# Fitting a nanobody to a mixed polar and nonpolar site on a Costars domain

A surface where hydrocarbon side chains lie among amides, hydroxyls and charges poses a chemical problem: a binder has to cover the greasy parts without stripping water from polar groups that it cannot pair. The strands and loops of this site, on a Costars domain-containing protein from Sar, make such a surface. The binder was a nanobody of 123 residues.

Target sequence: MQDKINDEIEELKKDIQRLGKKNTLGKFSVPFGQLFDDEKAQQYYEALVGTLKAAKKQGVVDFQGQILLKGQHDKIEIILNQE

Starting nanobody: QVQLVETGGGLVQAGGSLRLSCAASGSTSSIKVMGWFRQAPGKEREFVATIAMSGGSTYYADSVKGRFTISRDNGKNMVYLQMHSLKPEDTAIYYCAALLNRLRATDEYWDYWGQGTQVTVSS

This is the structural model for those sequences.
Amino acid sequence: MQDKINDEIEELKKDIQRLGKKNTLGKFSVPFGQLFDDEKAQQYYEALVGTLKAAKKQGVVDFQGQILLKGQHDKIEIILNQE
Amino acid sequence: QVQLVETGGGLVQAGGSLRLSCAASGSTSSIKVMGWFRQAPGKEREFVATIAMSGGSTYYADSVKGRFTISRDNGKNMVYLQMHSLKPEDTAIYYCAALLNRLRATDEYWDYWGQGTQVTVSS
């Protein structure tokens, strides 16, 4: 449901700030693998990658590439553009 | 190709001021972010300040916040670091750097670097 995805995107902002740190541009950033493996995130998000893709389409986050696979893409940085 | 040349380094007394300049040449339209880093003898290179080429937003390391100001000229080919209230701990080689992809800023990977300019702050 769209309302659930939007609620997850708002919570994603908080989780990236909780788990991540500011990069040299002053934006909160967290590796995908760290976000995926977080215990709270595992309990909260139904499909984290789907939420991340929706957040990217809305300009809330950015990350390189179109696919996030656990293991292969653990080091891809999830950058928070809108707090 | 991008070339970066720093100028303006020198010897200054503690409490003094200095302005560093970085001239960018070559394919400068591809640059998304310009920044300053520094490396003191025996220490790792550390981030100092950044400025986004679009929008002009800035970010500073905590150790220099309130004392240093990064800025750029209208042509976007010059970036400056205005340093005030200098301390002996600011003694370092200061490097200008350019970044073509904002998504890589988190690992201190930067695409182009200048040769550096020495800043020495005496007590």

Numbering runs sequentially along each chain and follows no antibody scheme. All the structures, and every gain, loss or lack of change, were computed rather than measured.

In the starting model, the nanobody's Val33, Phe47, Thr50, Tyr59, Arg102 and Ala105 gathered around the target's Thr24 and Leu25 loop. From CDR3, Leu103 reached the target's Asp62, Phe63, Gln64 and Ile79, while Thr106 lay against its Asn23 and Glu77. Each variant was made from, and compared with, the best design so far, the incumbent.

## W110Y

The nanobody's Trp110, in CDR3, only grazed the target's Thr24. Replacing it with tyrosine brought a large predicted gain, and the variant became the incumbent. Tyr110 both packed against Thr24 and hydrogen-bonded to it. A smaller ring tipped with a hydroxyl probably suited threonine, which offers a methyl group and a hydroxyl of its own.

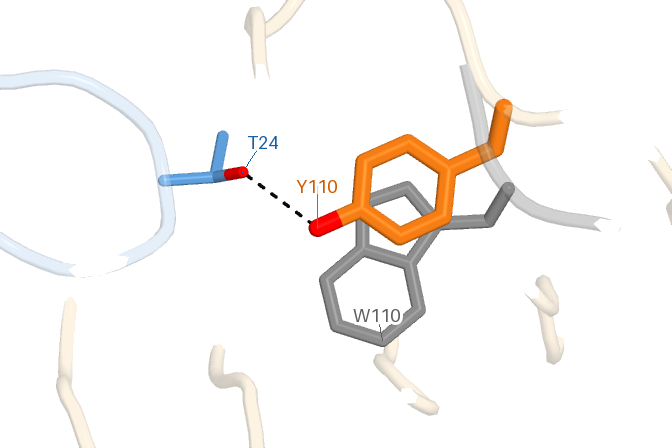
W110Y beside the target's Thr24, with the old side chain in gray, the new one in orange and target residues in blue. These views use one predicted model apiece and draw its polar contacts as dashes; the discussion ignores those that don't recur across predictions.

## M34V

Met34, in CDR1, had no consistent contact with the target. Valine here produced a large predicted loss and was not kept. The complex could no longer be modelled with confidence, which the contacts do not explain.

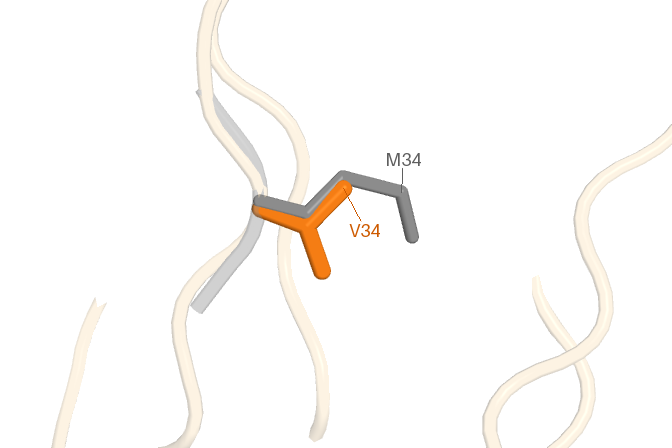
M34V laid onto the incumbent's pose, with no target residue near enough to draw.

## Y109G

This edit removed the side chain of CDR3's Tyr109, which made no lasting contact with the target. The predicted loss was large, so tyrosine stayed. No reliable binding pose emerged. Glycine may have loosened the loop in this background, but the contacts offer no explanation.

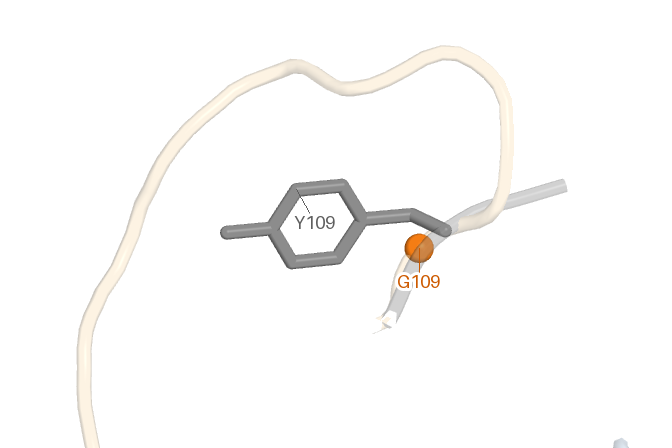
Y109G superimposed on the incumbent's pose, with no target residue within drawing range.

## S30I + A52R + G55D + R102L

Ser30 in CDR1 and Ala52 and Gly55 in CDR2 made no regular contact with the target, whereas Arg102 in CDR3 rested on the target's Leu25. Together the edits gave a predicted gain, and all four were carried forward. Ile30, Arg52 and Asp55 stayed out of steady contact, and Leu102 brushed the target's Leu25 and Ile79. Removing a charge beside those hydrocarbons could have helped, but no edit was tested alone, so none can take the credit.

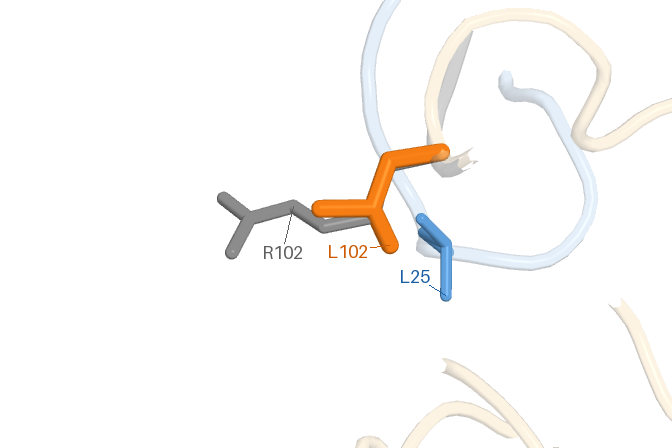
R102L near the target's Leu25.

## T50I

Thr50, in CDR2, packed against the target's Thr24 and hydrogen-bonded to its backbone. With isoleucine came a large predicted loss, and the incumbent stood. The variant had no dependable pose. Isoleucine keeps threonine's branching but puts an ethyl group in place of the hydroxyl, so it probably both crowded the loop and left a backbone group unpaired.

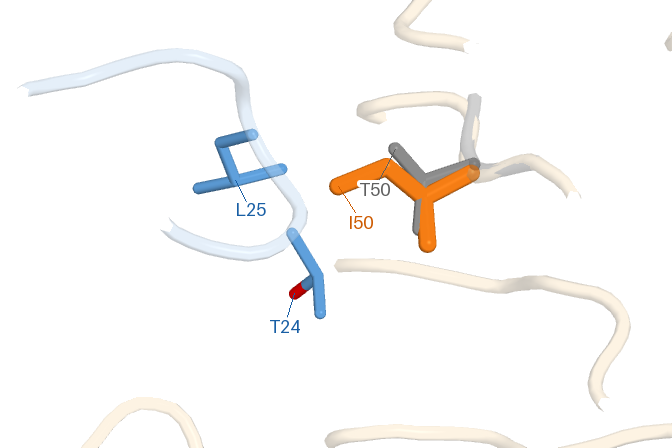
T50I placed on the incumbent's pose, beside the target's Thr24 and Leu25.

## L103N

CDR3's Leu103 lay across the target's Asp62, Phe63, Gln64 and Ile79. Asparagine, similar in size but polar, gave a predicted loss and was set aside. Asn103 hydrogen-bonded to the backbone of Phe63 and packed against Phe63 and Gln64, but no longer against Asp62 or Ile79. The new bond apparently did not repay the lost nonpolar coverage.

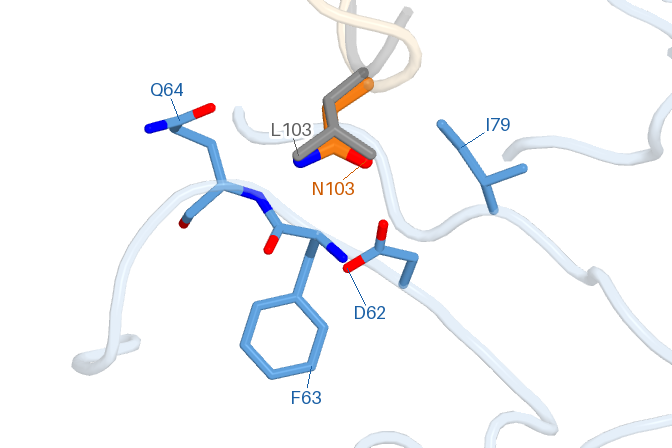
L103N among the target's Asp62, Phe63, Gln64 and Ile79.

## Y110F

The nanobody's Tyr110 packed against and hydrogen-bonded to the target's Thr24, and phenylalanine removed only its hydroxyl. The result was a large predicted loss, so Tyr110 remained. The binding pose became uncertain. Because the ring was unchanged, this variant is good evidence that the hydroxyl mattered, most likely through its bond to Thr24.

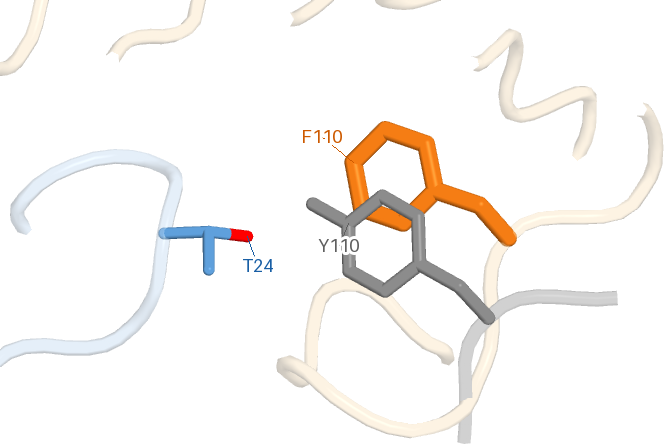
Y110F next to the target's Thr24.

## L103G

Here the nanobody's Leu103, which covered the target's Asp62, Phe63, Gln64 and Ile79, gave way to glycine. A large predicted loss followed, and the edit was dropped. Gly103 made only glancing contact with the target's Glu77 and Ile79. This was worse than the outcome with asparagine, presumably because no side chain remained to cover the patch, and perhaps because the loop grew more flexible.

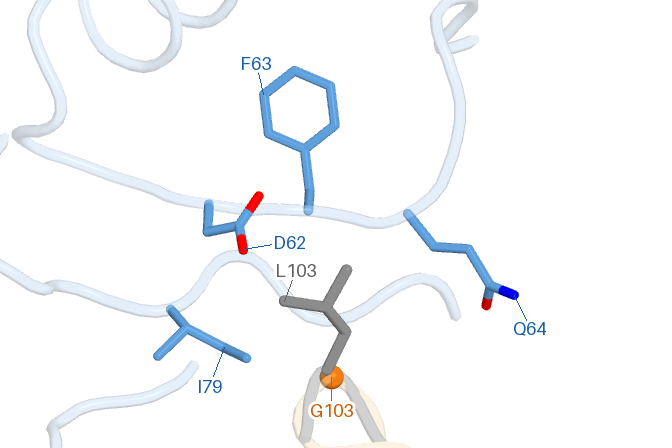
L103G facing the target's Asp62, Phe63, Gln64 and Ile79.

## L103E

The same leucine, spanning the target's Asp62 to Gln64 and Ile79, was changed to glutamate. This registered as a predicted loss, and leucine was retained. Glu103 still packed against Asp62, Phe63 and Gln64, but it left Ile79 and brought its negative charge close to that of Asp62. The nanobody's Asn101 also lost its hydrogen bond to Gln64. Repulsion probably added to a weakness shared by all three replacements: none packed properly against Ile79.

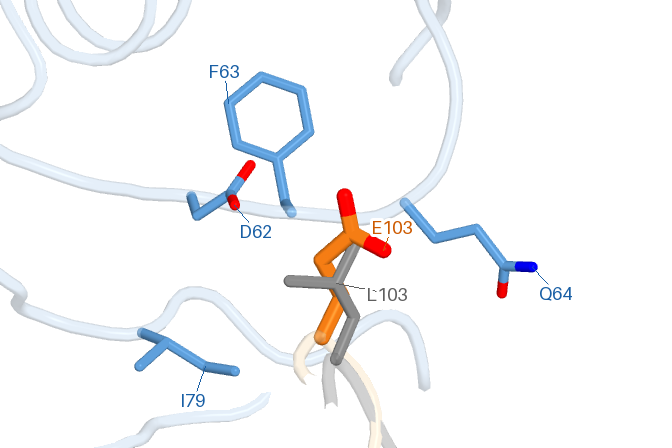
L103E with the target's Asp62, Phe63, Gln64 and Ile79.

## R104N

Arg104, in CDR3, made only marginal contact with the target's Gln64. Asparagine brought no appreciable predicted gain or loss, and the incumbent kept its arginine. Asn104 had no steady partner on the target, suggesting that neither the charge nor the reach of Arg104 contributed much.

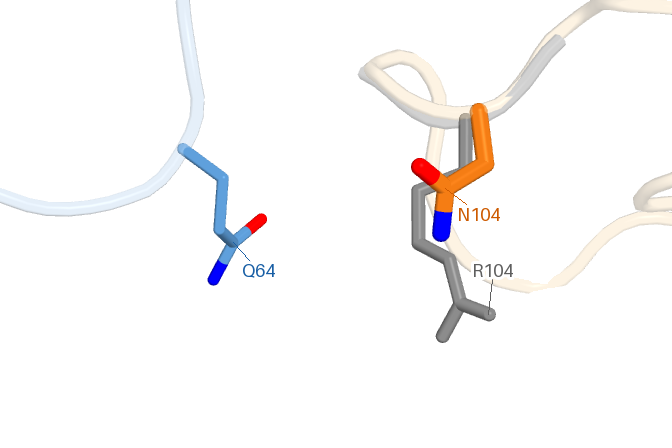
R104N near the target's Gln64.

## A105Q

CDR3's Ala105 packed against the target's Leu25, and its backbone hydrogen-bonded to Thr24, including a bond between the two main chains. Glutamine caused a large predicted loss and was discarded. Gln105 hydrogen-bonded to the target's Asn23 and packed against Asn23, Leu25 and Ile79, but the backbone bonds to Thr24 disappeared. The nanobody's Leu103 also came off Ile79, and its Thr106 off Glu77. The longer side chain seems to have made its contacts by shifting CDR3 out of its seat.

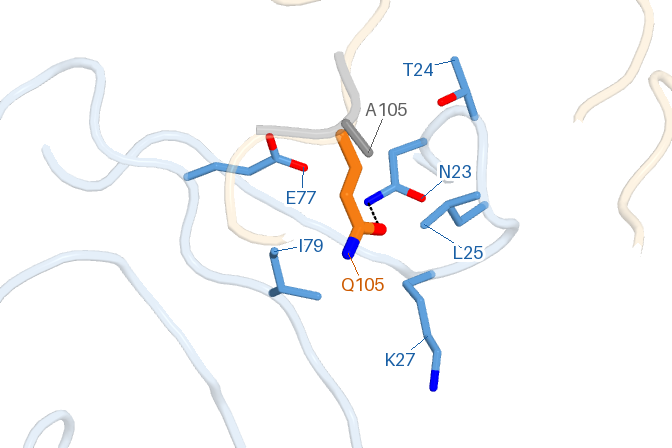
A105Q surrounded by the target's Asn23, Thr24, Leu25, Glu77 and Ile79.

## Y110I

Isoleucine was put in place of the nanobody's Tyr110, a packing and hydrogen-bonding partner of the target's Thr24. The predicted loss was large and the incumbent was unchanged. The model did not settle on a trustworthy pose. Like phenylalanine, isoleucine has no hydroxyl to offer Thr24, and it also lacks the ring's reach.

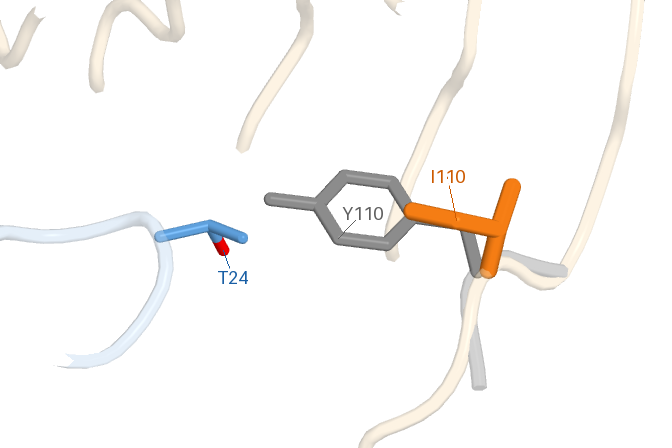
Y110I overlaid on the incumbent's pose, near the target's Thr24.

## Y109G on the current incumbent

In the incumbent, which now carried S30I + A52R + G55D + R102L, Tyr109 lightly touched the target's Lys75. Changing it to glycine yielded a predicted gain, and this variant took over. Gly109 had no persistent contact with the target, so no new interaction accounts for the improvement. The same edit had earlier given a large predicted loss. The intervening edits may have changed what CDR3 needed to hold its shape.

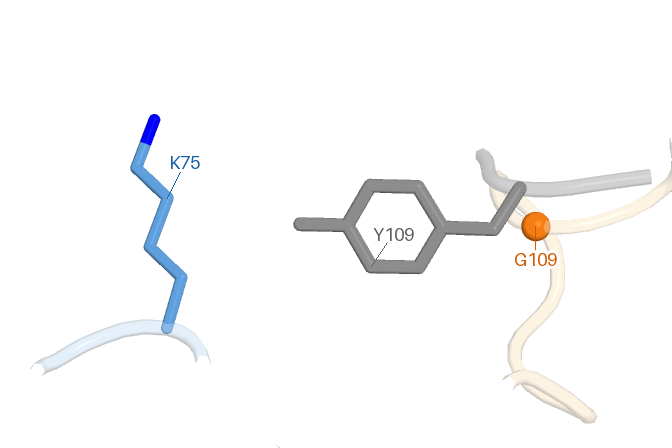
Y109G near the target's Lys75.

## M53L

Met53, in CDR2, had no regular contact with the target. The prediction was essentially level with leucine, and the edit was not adopted. Leu53 also stayed clear, as might be expected of a conservative exchange outside the interface.

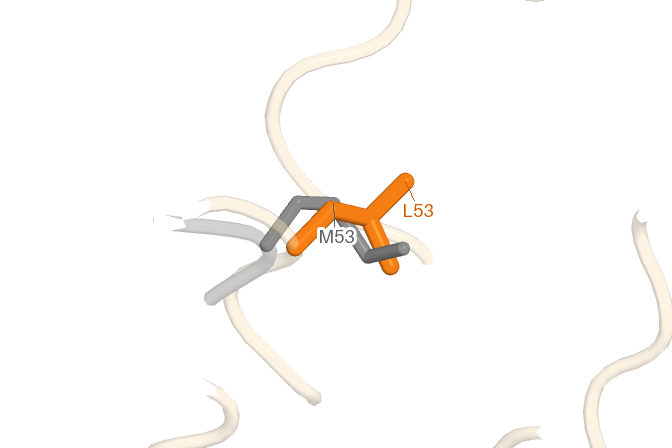
M53L, with no target residue close enough to show.

## D107E

CDR3's Asp107 just reached the target's Thr24. Lengthening it to glutamate made no real difference to the prediction, so aspartate stayed. Glu107 touched Thr24 just as lightly, and the extra methylene appeared to find nothing useful.

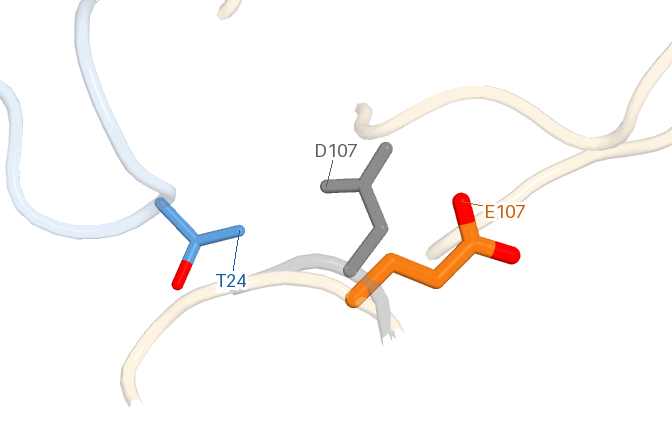
D107E beside the target's Thr24.

## M34V on the current incumbent

The nanobody's Met34, still without a steady target contact, was again changed to valine. This time there was neither a predicted gain nor a loss to speak of, and methionine was kept. Val34 likewise did not engage the target. The earlier large loss evidently depended on the surrounding sequence, for reasons the contacts do not reveal.

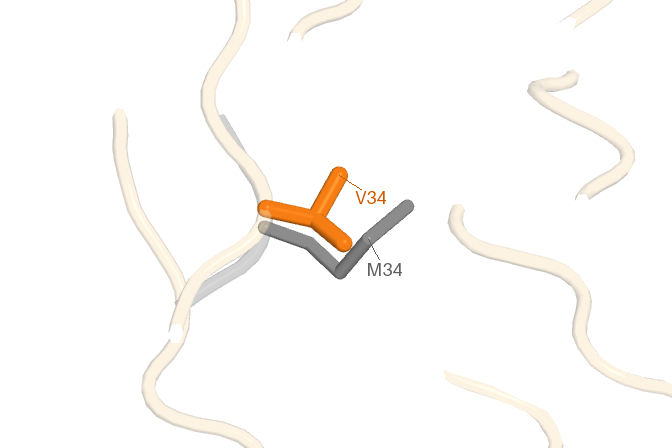
M34V, with no target residue near enough to appear.

## Y59F

Tyr59, in CDR2, lay along the target's Thr24, Leu25 and Gly26. Removing its hydroxyl was neutral in the prediction, and the incumbent stood. Phe59 covered the same residues, so the ring seemed to do the work here. At position 110 the identical exchange had been costly, but that tyrosine had a hydrogen-bond partner on the target.

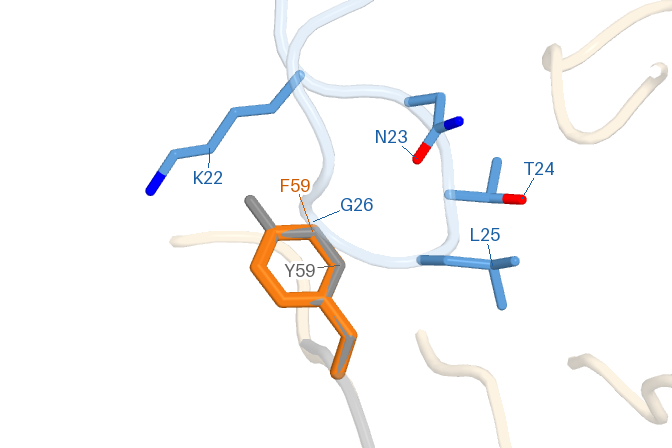
Y59F along the target's Lys22 to Gly26.

## T50I + A105G + D107N + Y110V

All four nanobody residues met the target's Thr24. Thr50 and Tyr110 packed against it and hydrogen-bonded to it, Ala105 bonded through its backbone while resting on Leu25, and Asp107 grazed it. The combination suffered a large predicted loss, and none of it was kept. No convincing pose remained. T50I and removal of the Tyr110 hydroxyl had each been damaging before and could explain the result, so it says little about A105G or D107N.

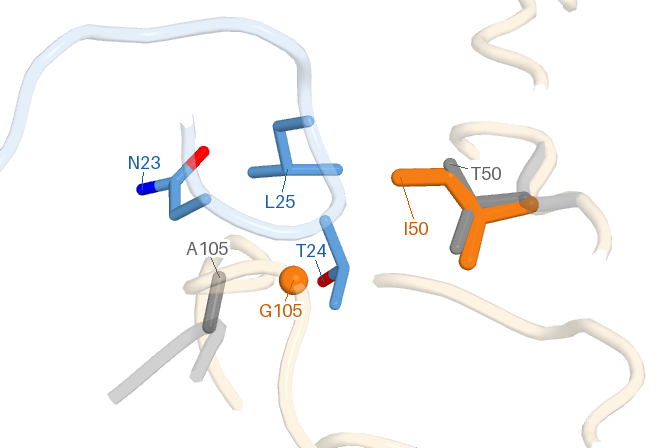
A105G and T50I laid onto the incumbent's pose, by the target's Asn23, Thr24 and Leu25.

## A105L

The nanobody's Ala105, backbone-bonded to the target's Thr24 and resting on Leu25, was enlarged to leucine. This gave a large predicted loss, leaving alanine in place. Leu105 packed against the target's Asn23 and Leu25 and preserved the bond between main chains, but lost the other backbone bond to Thr24. Since polar glutamine and nonpolar leucine both fared badly, size was the likely trouble.

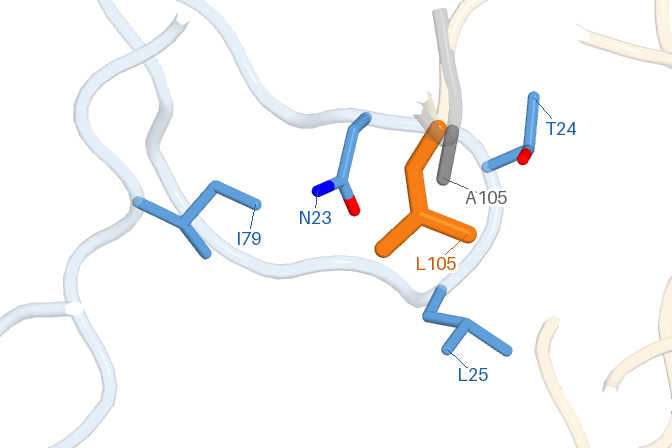
A105L among the target's Asn23, Thr24, Leu25 and Ile79.

## The resulting nanobody

The best design was the one made by the second Y109G variant, carrying S30I + A52R + G55D + R102L + Y109G + W110Y. It showed a large predicted gain over the start, and its interface was modelled with confidence.

Final sequence: QVQLVETGGGLVQAGGSLRLSCAASGSTSIIKVMGWFRQAPGKEREFVATIRMSDGSTYYADSVKGRFTISRDNGKNMVYLQMHSLKPEDTAIYYCAALLNLLRATDEGYDYWGQGTQVTVSS

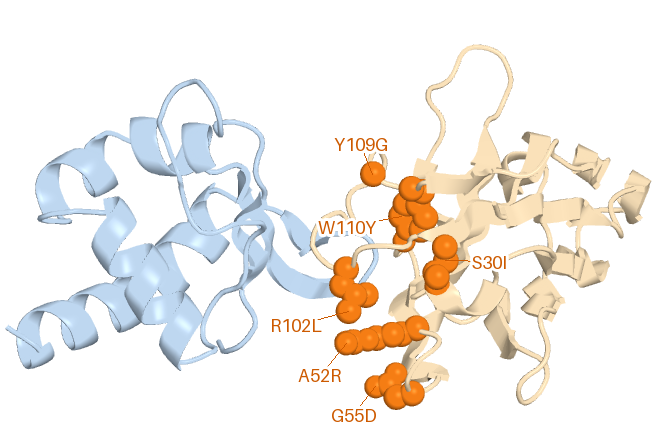
The final complex, with the target in pale blue, the nanobody in pale orange and side chains that differ from the start as orange spheres.

## What this target wants from a binder

Above all, the predictions favor enclosing the target's Thr24 while pairing its polar groups. On the nanobody, that meant a small hydroxyl-bearing residue at 50, tyrosine at 110, and alanine at 105, compact enough to let the backbone bond to Thr24. Framework Phe37 and Phe47 packed against the same threonine and Val33 against Leu25, though none was varied. Position 59 covered the loop with an aromatic ring and did as well without its hydroxyl.

At the neighboring patch, the predictions favor a nonpolar side chain at 103, where leucine spanned the target's Asp62, Gln64 and Ile79. It was flanked by the nanobody's Asn101, bonded to Gln64, and Thr106, resting on Glu77.

They disfavor losing the hydroxyl at 50 or 110, adding bulk at 105, and putting glycine, an amide or a negative charge at 103. A new hydrogen bond did not help when it came at the expense of established contacts. The edits tried singly at 53, 104 and 107 mattered little, while those at 34 and 109 depended on the rest of the sequence and would need reassessing in any new background.